Interviewer: The target is an RNA recognition motif (RRM), with this sequence: MVKIFVGGLRPDVSELDLVMYISLYAQVNTIKVVRDKVTKRCKGYAFLEMASQAEAEKAVSMLNGETFSGQVLNIKISEEPAPAPKPYVKASKPYENRRPRS

The starting binder is a nanobody, numbered sequentially along its chain: ELQLVESGGGLVQAGGSLTVSCAASGRTFSDYGLAWSRQAPGKERELVAGITDEGNRFYADTVKGRFTISRDNAKNTLYLQMNSLKPEDTAMYYCAAIKISRRSGGEVLEYWGQGTQVTVSG

Modelled complex:
């Protein structure tokens, strides 16, 4: 899964319209439109997870700079593998240490 | 005119399964993108799943792995199979048909049904 940033979105953007538009050119697995929690209006951008690097590159190639709902899209691949880590993995150390075993 | 009528909603226990359907009439929807959205009381309508005229599918994070969207163009019908249902899935489910101009940056023509209620107890 490769994440892309999609900017240039109107505050009243619809997830439905955006995902269907991008899906004409590349396979989208998930979409997250970033919205103000109080007003629910879009903050101007969304993140999509694309099915592969090739699909992400196709989305950028075909759609970056194109017009959607009267505004020009800014699309780029996010290099960050977004860890939303629930980092648990710590075997607690010990307690004090102690001891194994044997 | 394209007219959409949802059906198949009902009461189901948490963990259960349900299929809702959307029948189109007036014209074929084969060149339309299709989607399901839902609205719970007091909340905004949210996109659940979509499927393009070429068969590419999309799912919201909250339903991914549990819901399957499909279309049968010969029967002019859209489906949503919902498995592992949770009380949070309770909502009015709406069918949409969308035609997007590929040449002019996404001008959109939308048709919506009146909805079918899905209630998940437990």
């Amino acid at each position: 899964m490769v994440k892309i940033f999609v900017g240039g979105l109107r505050p009243d953007v619809s997830e439905l319209d955006l995902v269907m538009y991008i899906s004409l050119y590349a396979q989208v697995n998930t979409i997250k439109v970033v919205r103000d929690k109080v007003t629910k209006r879009c903050k101007g951008y969304a993140f999509l997870e694309m099915a592969s690097q090739a699909e992400a590159e196709k989305a950028v190639s075909m759609l970056n700079g194109e017009t959607f709902s009267g505004q020009v899209l800014n699309i780029k691949i996010s290099e960050e593998p977004a860890p939303a880590p629930k980092p648990y993995v710590k075997a607690s150390k010990p307690y004090e240490n102690r001891r194994p075993r044997s | 005119e394209l007219q959409l009528v949802e059906s198949g909603g009902g009461l189901v226990q948490a963990g259960g399964s349900l299929t809702v359907s959307c029948a189109a009439s007036g014209r074929t929807f084969s060149d339309y993108g299709l989607a399901w959205s839902r609205q719970a009381p007091g909340k905004e309508r949210e996109l659940v799943a979509g499927i393009t005229d070429e068969g590419n599918r999309f799912y919201a994070d909250t339903v991914k792995g549990r819901f399957t969207i499909s279309r049968d163009n010969a029967k002019n019908t859209l489906y949503l199979q919902m498995n592992s249902l949770k009380p949070e899935d309770t909502a009015m489910y709406y069918c949409a048909a969308i035609k997007i101009s590929r040449r002019s940056g996404g001008e959109v023509l939308e048709y919506w049904g009146q909805g079918t209620q899905v209630t998940v107890s437990g």

Designer: All structures and binding effects here are predicted, not measured.

Interviewer: With Y59->T in the binder's CDR2, would you expect stronger or weaker binding?

Designer: Neither; the prediction is comparable, so the starting design remains the current lead. Tyrosine only grazes target N29 and T30, and threonine still grazes N29, suggesting the ring contributes little. Binder R57 gains a backbone hydrogen bond to target Q27.

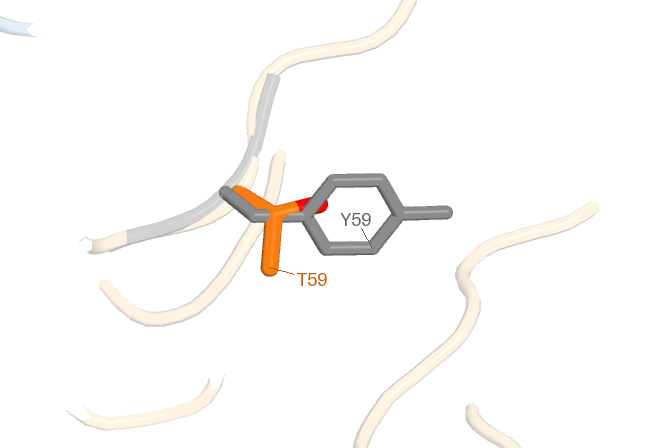
Y59->T is shown with the old binder laid onto the new pose, the old side chain gray and the new orange; target residues, blue in close-ups, are too distant to appear. Each close-up shows one of several predicted models, with close polar atoms joined by dashes; only those that persist from model to model count as bonds in the text.

Interviewer: Does K99->R in CDR3 improve affinity?

Designer: No, predicted affinity is steady, and lysine stays. Neither positive side chain makes a lasting target contact. Binder A35 and L47 lose their packing on target L16 and E15, respectively, at no evident cost.

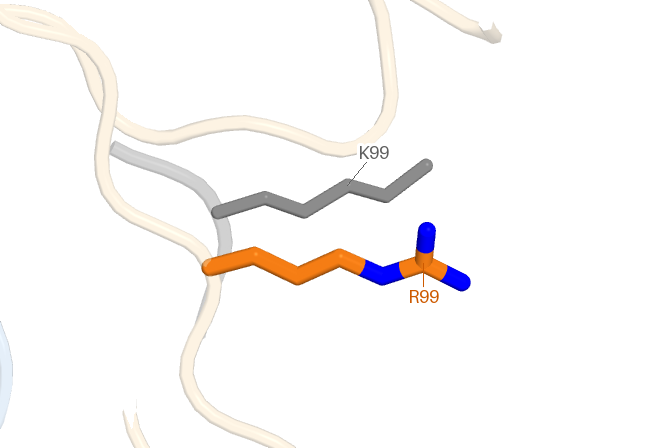
K99->R is shown with no target residue near enough to draw.

Interviewer: Is binding worse or better with V108->I in CDR3?

Designer: Neither; modelled binding is unchanged, so valine stays. Both branched hydrocarbons rest against target D17, and the extra carbon finds no new packing partner.

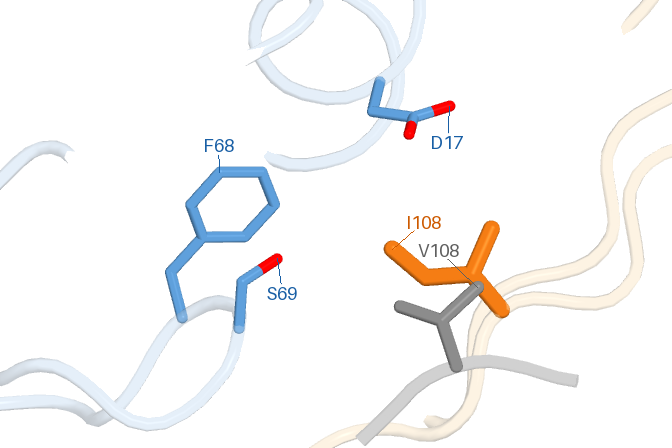
V108->I is shown with target D17, F68 and S69.

Interviewer: What is your verdict on G33->D + I100->Y + G105->R, in CDR1 and CDR3?

Designer: Unfavourable; predicted binding falls sharply. In the current lead, G33 grazes target M20, I100 lies against target M20, Y21 and L24, and G105 hydrogen-bonds backbone to backbone with target S69. The mutant has no reliable pose. Added charge and bulk may disturb the fit around that hydrophobic patch, but no single change can be blamed.

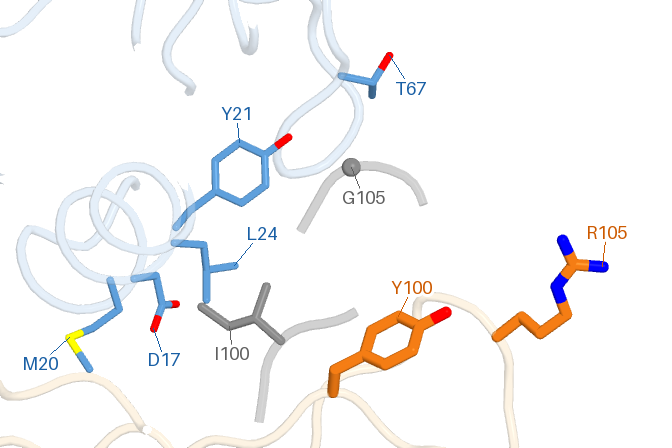
I100->Y + G105->R is laid onto the earlier pose, with target D17, M20, Y21 and L24.

Interviewer: Would R57->L + F58->L + V108->N, in CDR2 and CDR3, make a stronger or weaker binder?

Designer: Far weaker, by prediction. In the current lead, R57 brushes target V28, F58 covers target V19 and V28 through I31, and V108 meets target D17. Losing the ring's broad packing might matter, but this mutant cannot be placed confidently, so the cause is unresolved.

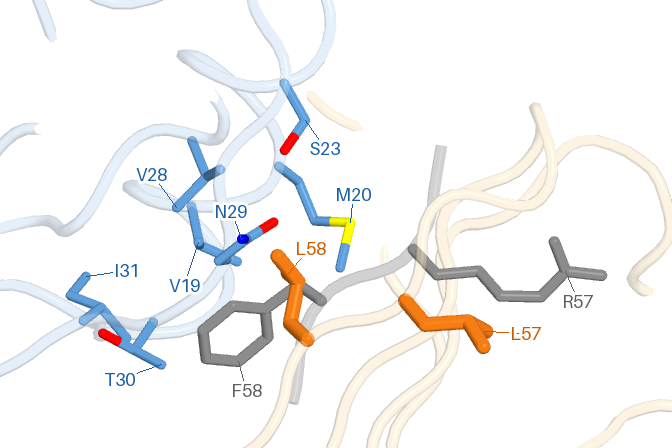
R57->L + F58->L is shown with target V19, M20, S23 and V28 through I31.

Interviewer: Can you tell me whether N56->S + F58->W + G106->W, in the same loops, improves affinity?

Designer: Computed affinity holds level, and the current lead stands. The binder does sit differently. Position 56 loses its faint touch on target S23, and W58 lies on target M20 and Y21, away from phenylalanine's site. G106 skims target Y21, T67 and F68, whereas W106 meets target E15 and pairs backbones with target I31.

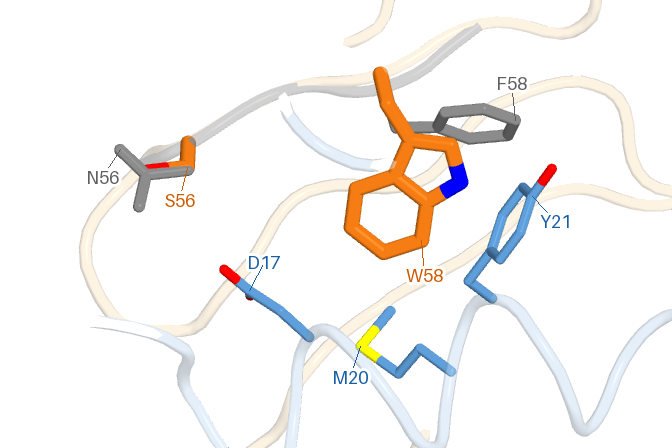
N56->S + F58->W is shown with target D17, M20 and Y21, the old binder laid onto the new pose.

Interviewer: Is binding worse or better with I98->W + G106->R + V108->G, all in CDR3?

Designer: Neither in the prediction, so none is kept. Tryptophan extends position 98's packing from target L16 to M20 as well. R106 forms a salt bridge with target D17, which position 108 no longer contacts. As the pose shifts, backbone hydrogen bonds form with target E15 and I31, but binder I100 leaves target M20 and Y21. Gains and losses may cancel.

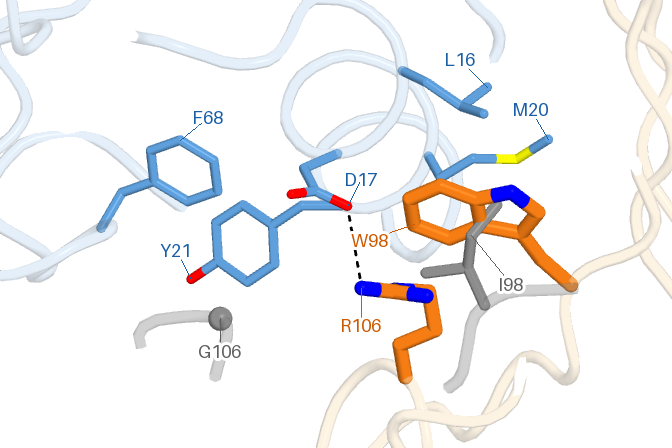
I98->W + G106->R is shown with target L16, D17, M20, Y21 and F68.

Interviewer: What verdict would you give G33->D + G105->Y + V108->S?

Designer: Unfavourable; expected binding drops steeply. The original residues border target M20, S69 and D17, respectively, and no dependable pose shows what their replacements do. Both mutants carrying D33 fare badly, perhaps because a carboxylate suits the greasy methionine poorly, though neither isolates it.

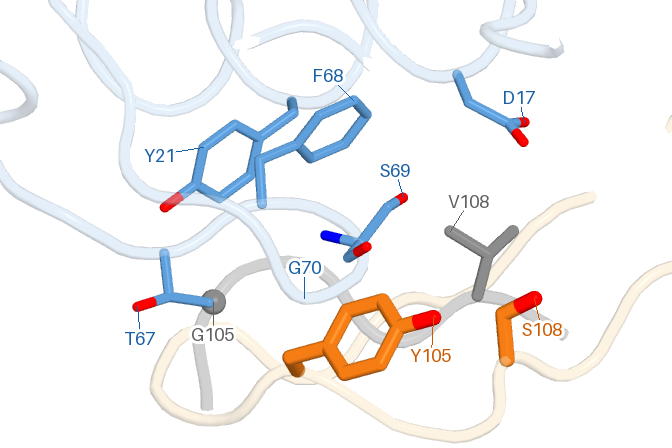
G105->Y + V108->S is laid onto the earlier pose, with target D17, Y21 and T67 through G70.

Interviewer: Would G105->Q alone give a stronger or weaker binder?

Designer: Neither; predicted binding is comparable, and glycine stays. Glutamine keeps the backbone bond to target S69 and adds one to G70, so that pairing does not require glycine. The pose shifts, bringing other hydrogen bonds but costing some packing, including binder I100 against target L24.

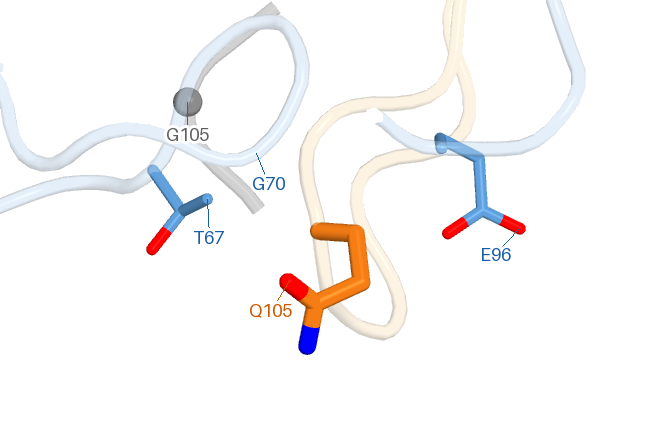
G105->Q is shown with target T67, G70 and E96, the old binder laid onto the new pose.

Interviewer: Does L34->Y in CDR1 improve affinity?

Designer: No, modelled affinity is steady, and leucine stays. Either residue only skims target M20. Backbone hydrogen bonds appear elsewhere, to target Q27 and F68, while binder L47 loses its packing on target E15.

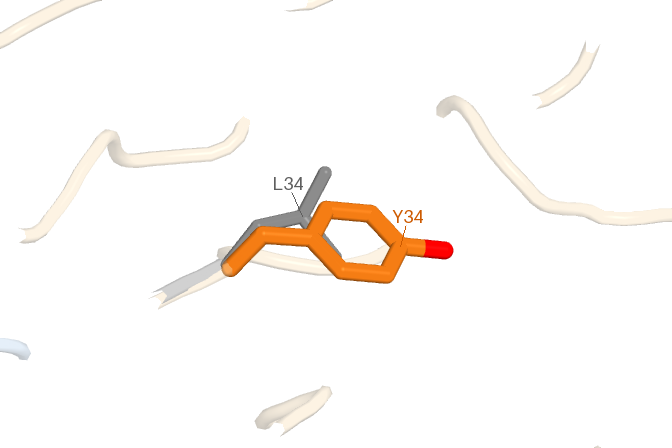
L34->Y is shown with the old binder laid onto the new pose and no target residue in range.

Interviewer: Is binding worse or better with R57->T + E107->S + L109->E, in CDR2 and CDR3?

Designer: Far better, as predicted, and this becomes the current lead. The direct contacts hardly explain it. T57 brushes target N29 as well as V28, S107 grazes target D17 where glutamate has no stable contact, and position 109 stays out of contact.

Elsewhere, binder I98 and I100 now press against target D17, while binder V108 leaves it and binder L47 leaves target L16. Removing a negative charge near D17 may let CDR3 settle better, but the three changes share the credit.

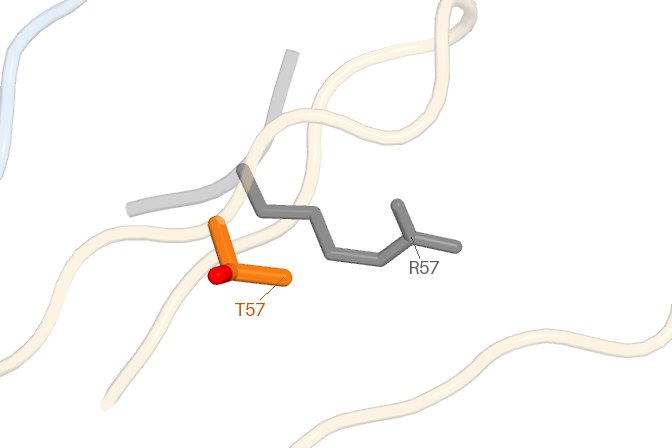
R57->T is shown with no target residue close enough to draw.

Interviewer: What is your verdict on I100->Y alone?

Designer: Unfavourable; computed binding goes down, so isoleucine stays. It spans target D17, M20, Y21 and L24. Tyrosine adds a hydrogen bond to the D17 backbone but gives up M20, and binder I98 loses D17. A branched aliphatic side chain probably fits this helical surface better than a long, flat ring.

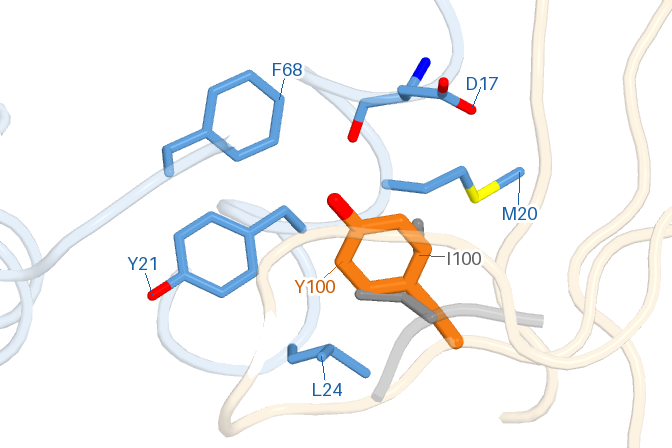
I100->Y is shown with target D17, M20, Y21, L24 and F68.

Interviewer: Would S101->L, next along CDR3, make a stronger or weaker binder?

Designer: Weaker in the prediction, so serine stays. Serine lightly touches target Y21, and leucine just as lightly touches target L24, while binder L47 regains target L16. These contacts don't explain the loss.

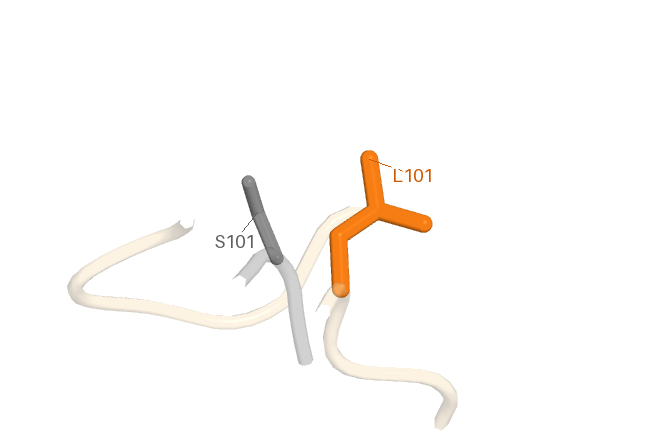
S101->L is shown with no target residue within drawing distance.

Interviewer: Does L34->M + S107->E + V108->I improve affinity?

Designer: No, predicted affinity drops, and none is kept. Position 34 still grazes target M20, and I108 gains packing on target D17 and F68. However, binder positions 107 and 98 lose touch with D17, F58 leaves target M20, and Y59 loses a backbone bond to target N29. Repulsion between the restored glutamate and D17 is plausible, though the change is not isolated.

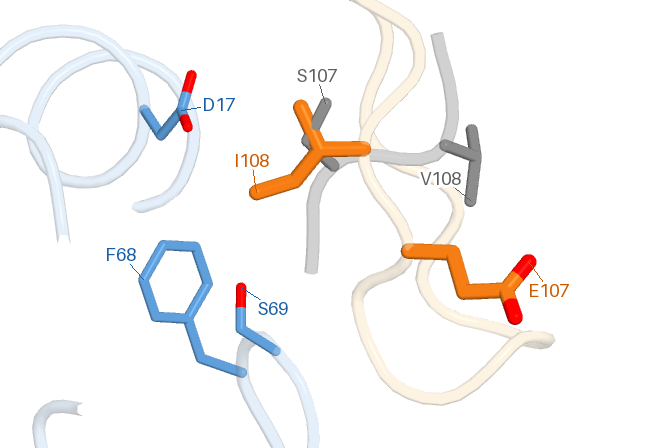
S107->E + V108->I is shown with target D17, F68 and S69, the old binder laid onto the new pose.

Interviewer: Is binding worse or better with F58->V in CDR2?

Designer: Better, as modelled, and this mutant becomes the current lead. Phenylalanine at this stage contacts target V19, M20 and N29. Valine keeps V19 and N29 and trades M20 for V28 and T30, while binder L47 also reaches V19. Compact and beta-branched, valine favours an extended backbone, which may help CDR2 lie along the target's strand.

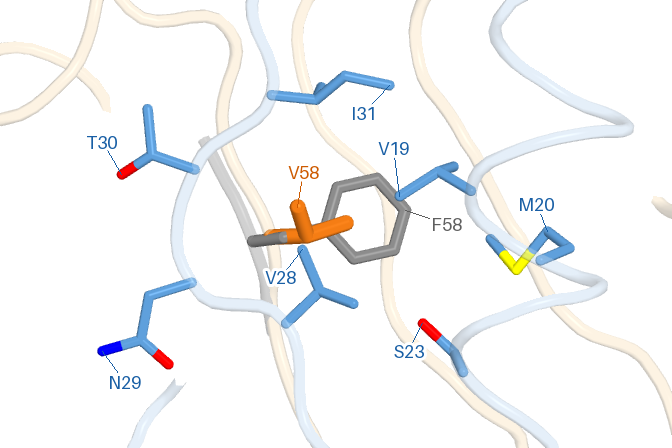
F58->V is shown with target V19, M20, S23 and V28 through I31.

Interviewer: What verdict would you give G33->L + I51->M + S107->K, one in each CDR?

Designer: Unfavourable; predicted binding falls a long way, and the current lead stands. L33 presses on target M20, which glycine only grazes, position 51 skims M20 either way, and K107 loses serine's light touch on target D17. The pose shifts, breaking binder L47's packing on target E15, Y59's backbone bond to target I31 and K64's salt bridge with target E49. Bulk at 33 may push the binder out of place, though the other changes could contribute.

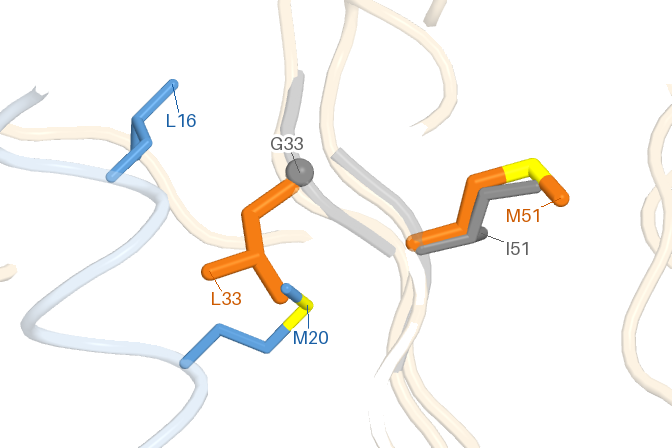
G33->L + I51->M is shown with target L16 and M20, the old binder laid onto the new pose.

Interviewer: Which design is best overall?

Designer: The one carrying R57->T + F58->V + E107->S + L109->E. It is predicted to bind far better than the start, with moderate confidence in its interface.

Its sequence is: ELQLVESGGGLVQAGGSLTVSCAASGRTFSDYGLAWSRQAPGKERELVAGITDEGNTVYADTVKGRFTISRDNAKNTLYLQMNSLKPEDTAMYYCAAIKISRRSGGSVEEYWGQGTQVTVSG

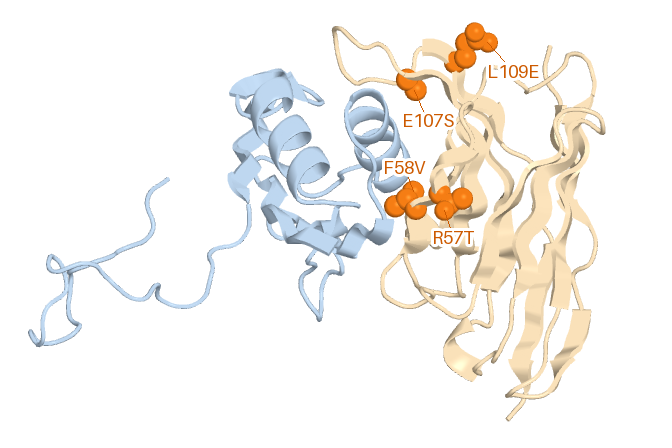
The whole final complex is shown with the target pale blue, the binder pale orange and side chains that differ from the start as orange spheres.

Interviewer: What does this target want from a binder?

Designer: The predictions favour hydrophobic side chains along its helix: binder I98 and I100 over target L16, D17, M20, Y21 and L24, with binder A35 and W112 also on L16. At the target's strand, they favour valine at binder position 58, beside Y59's backbone bonds to target N29 and I31. The framework takes part too, with L47 on target E15 and V19, and K64 paired with target E49.

They disfavour tyrosine at binder position 100 and leucine at 101. More tentatively, since the evidence comes from combined changes, they favour keeping glycine at 33 and a small, neutral serine at 107, avoiding bulk or charge at either.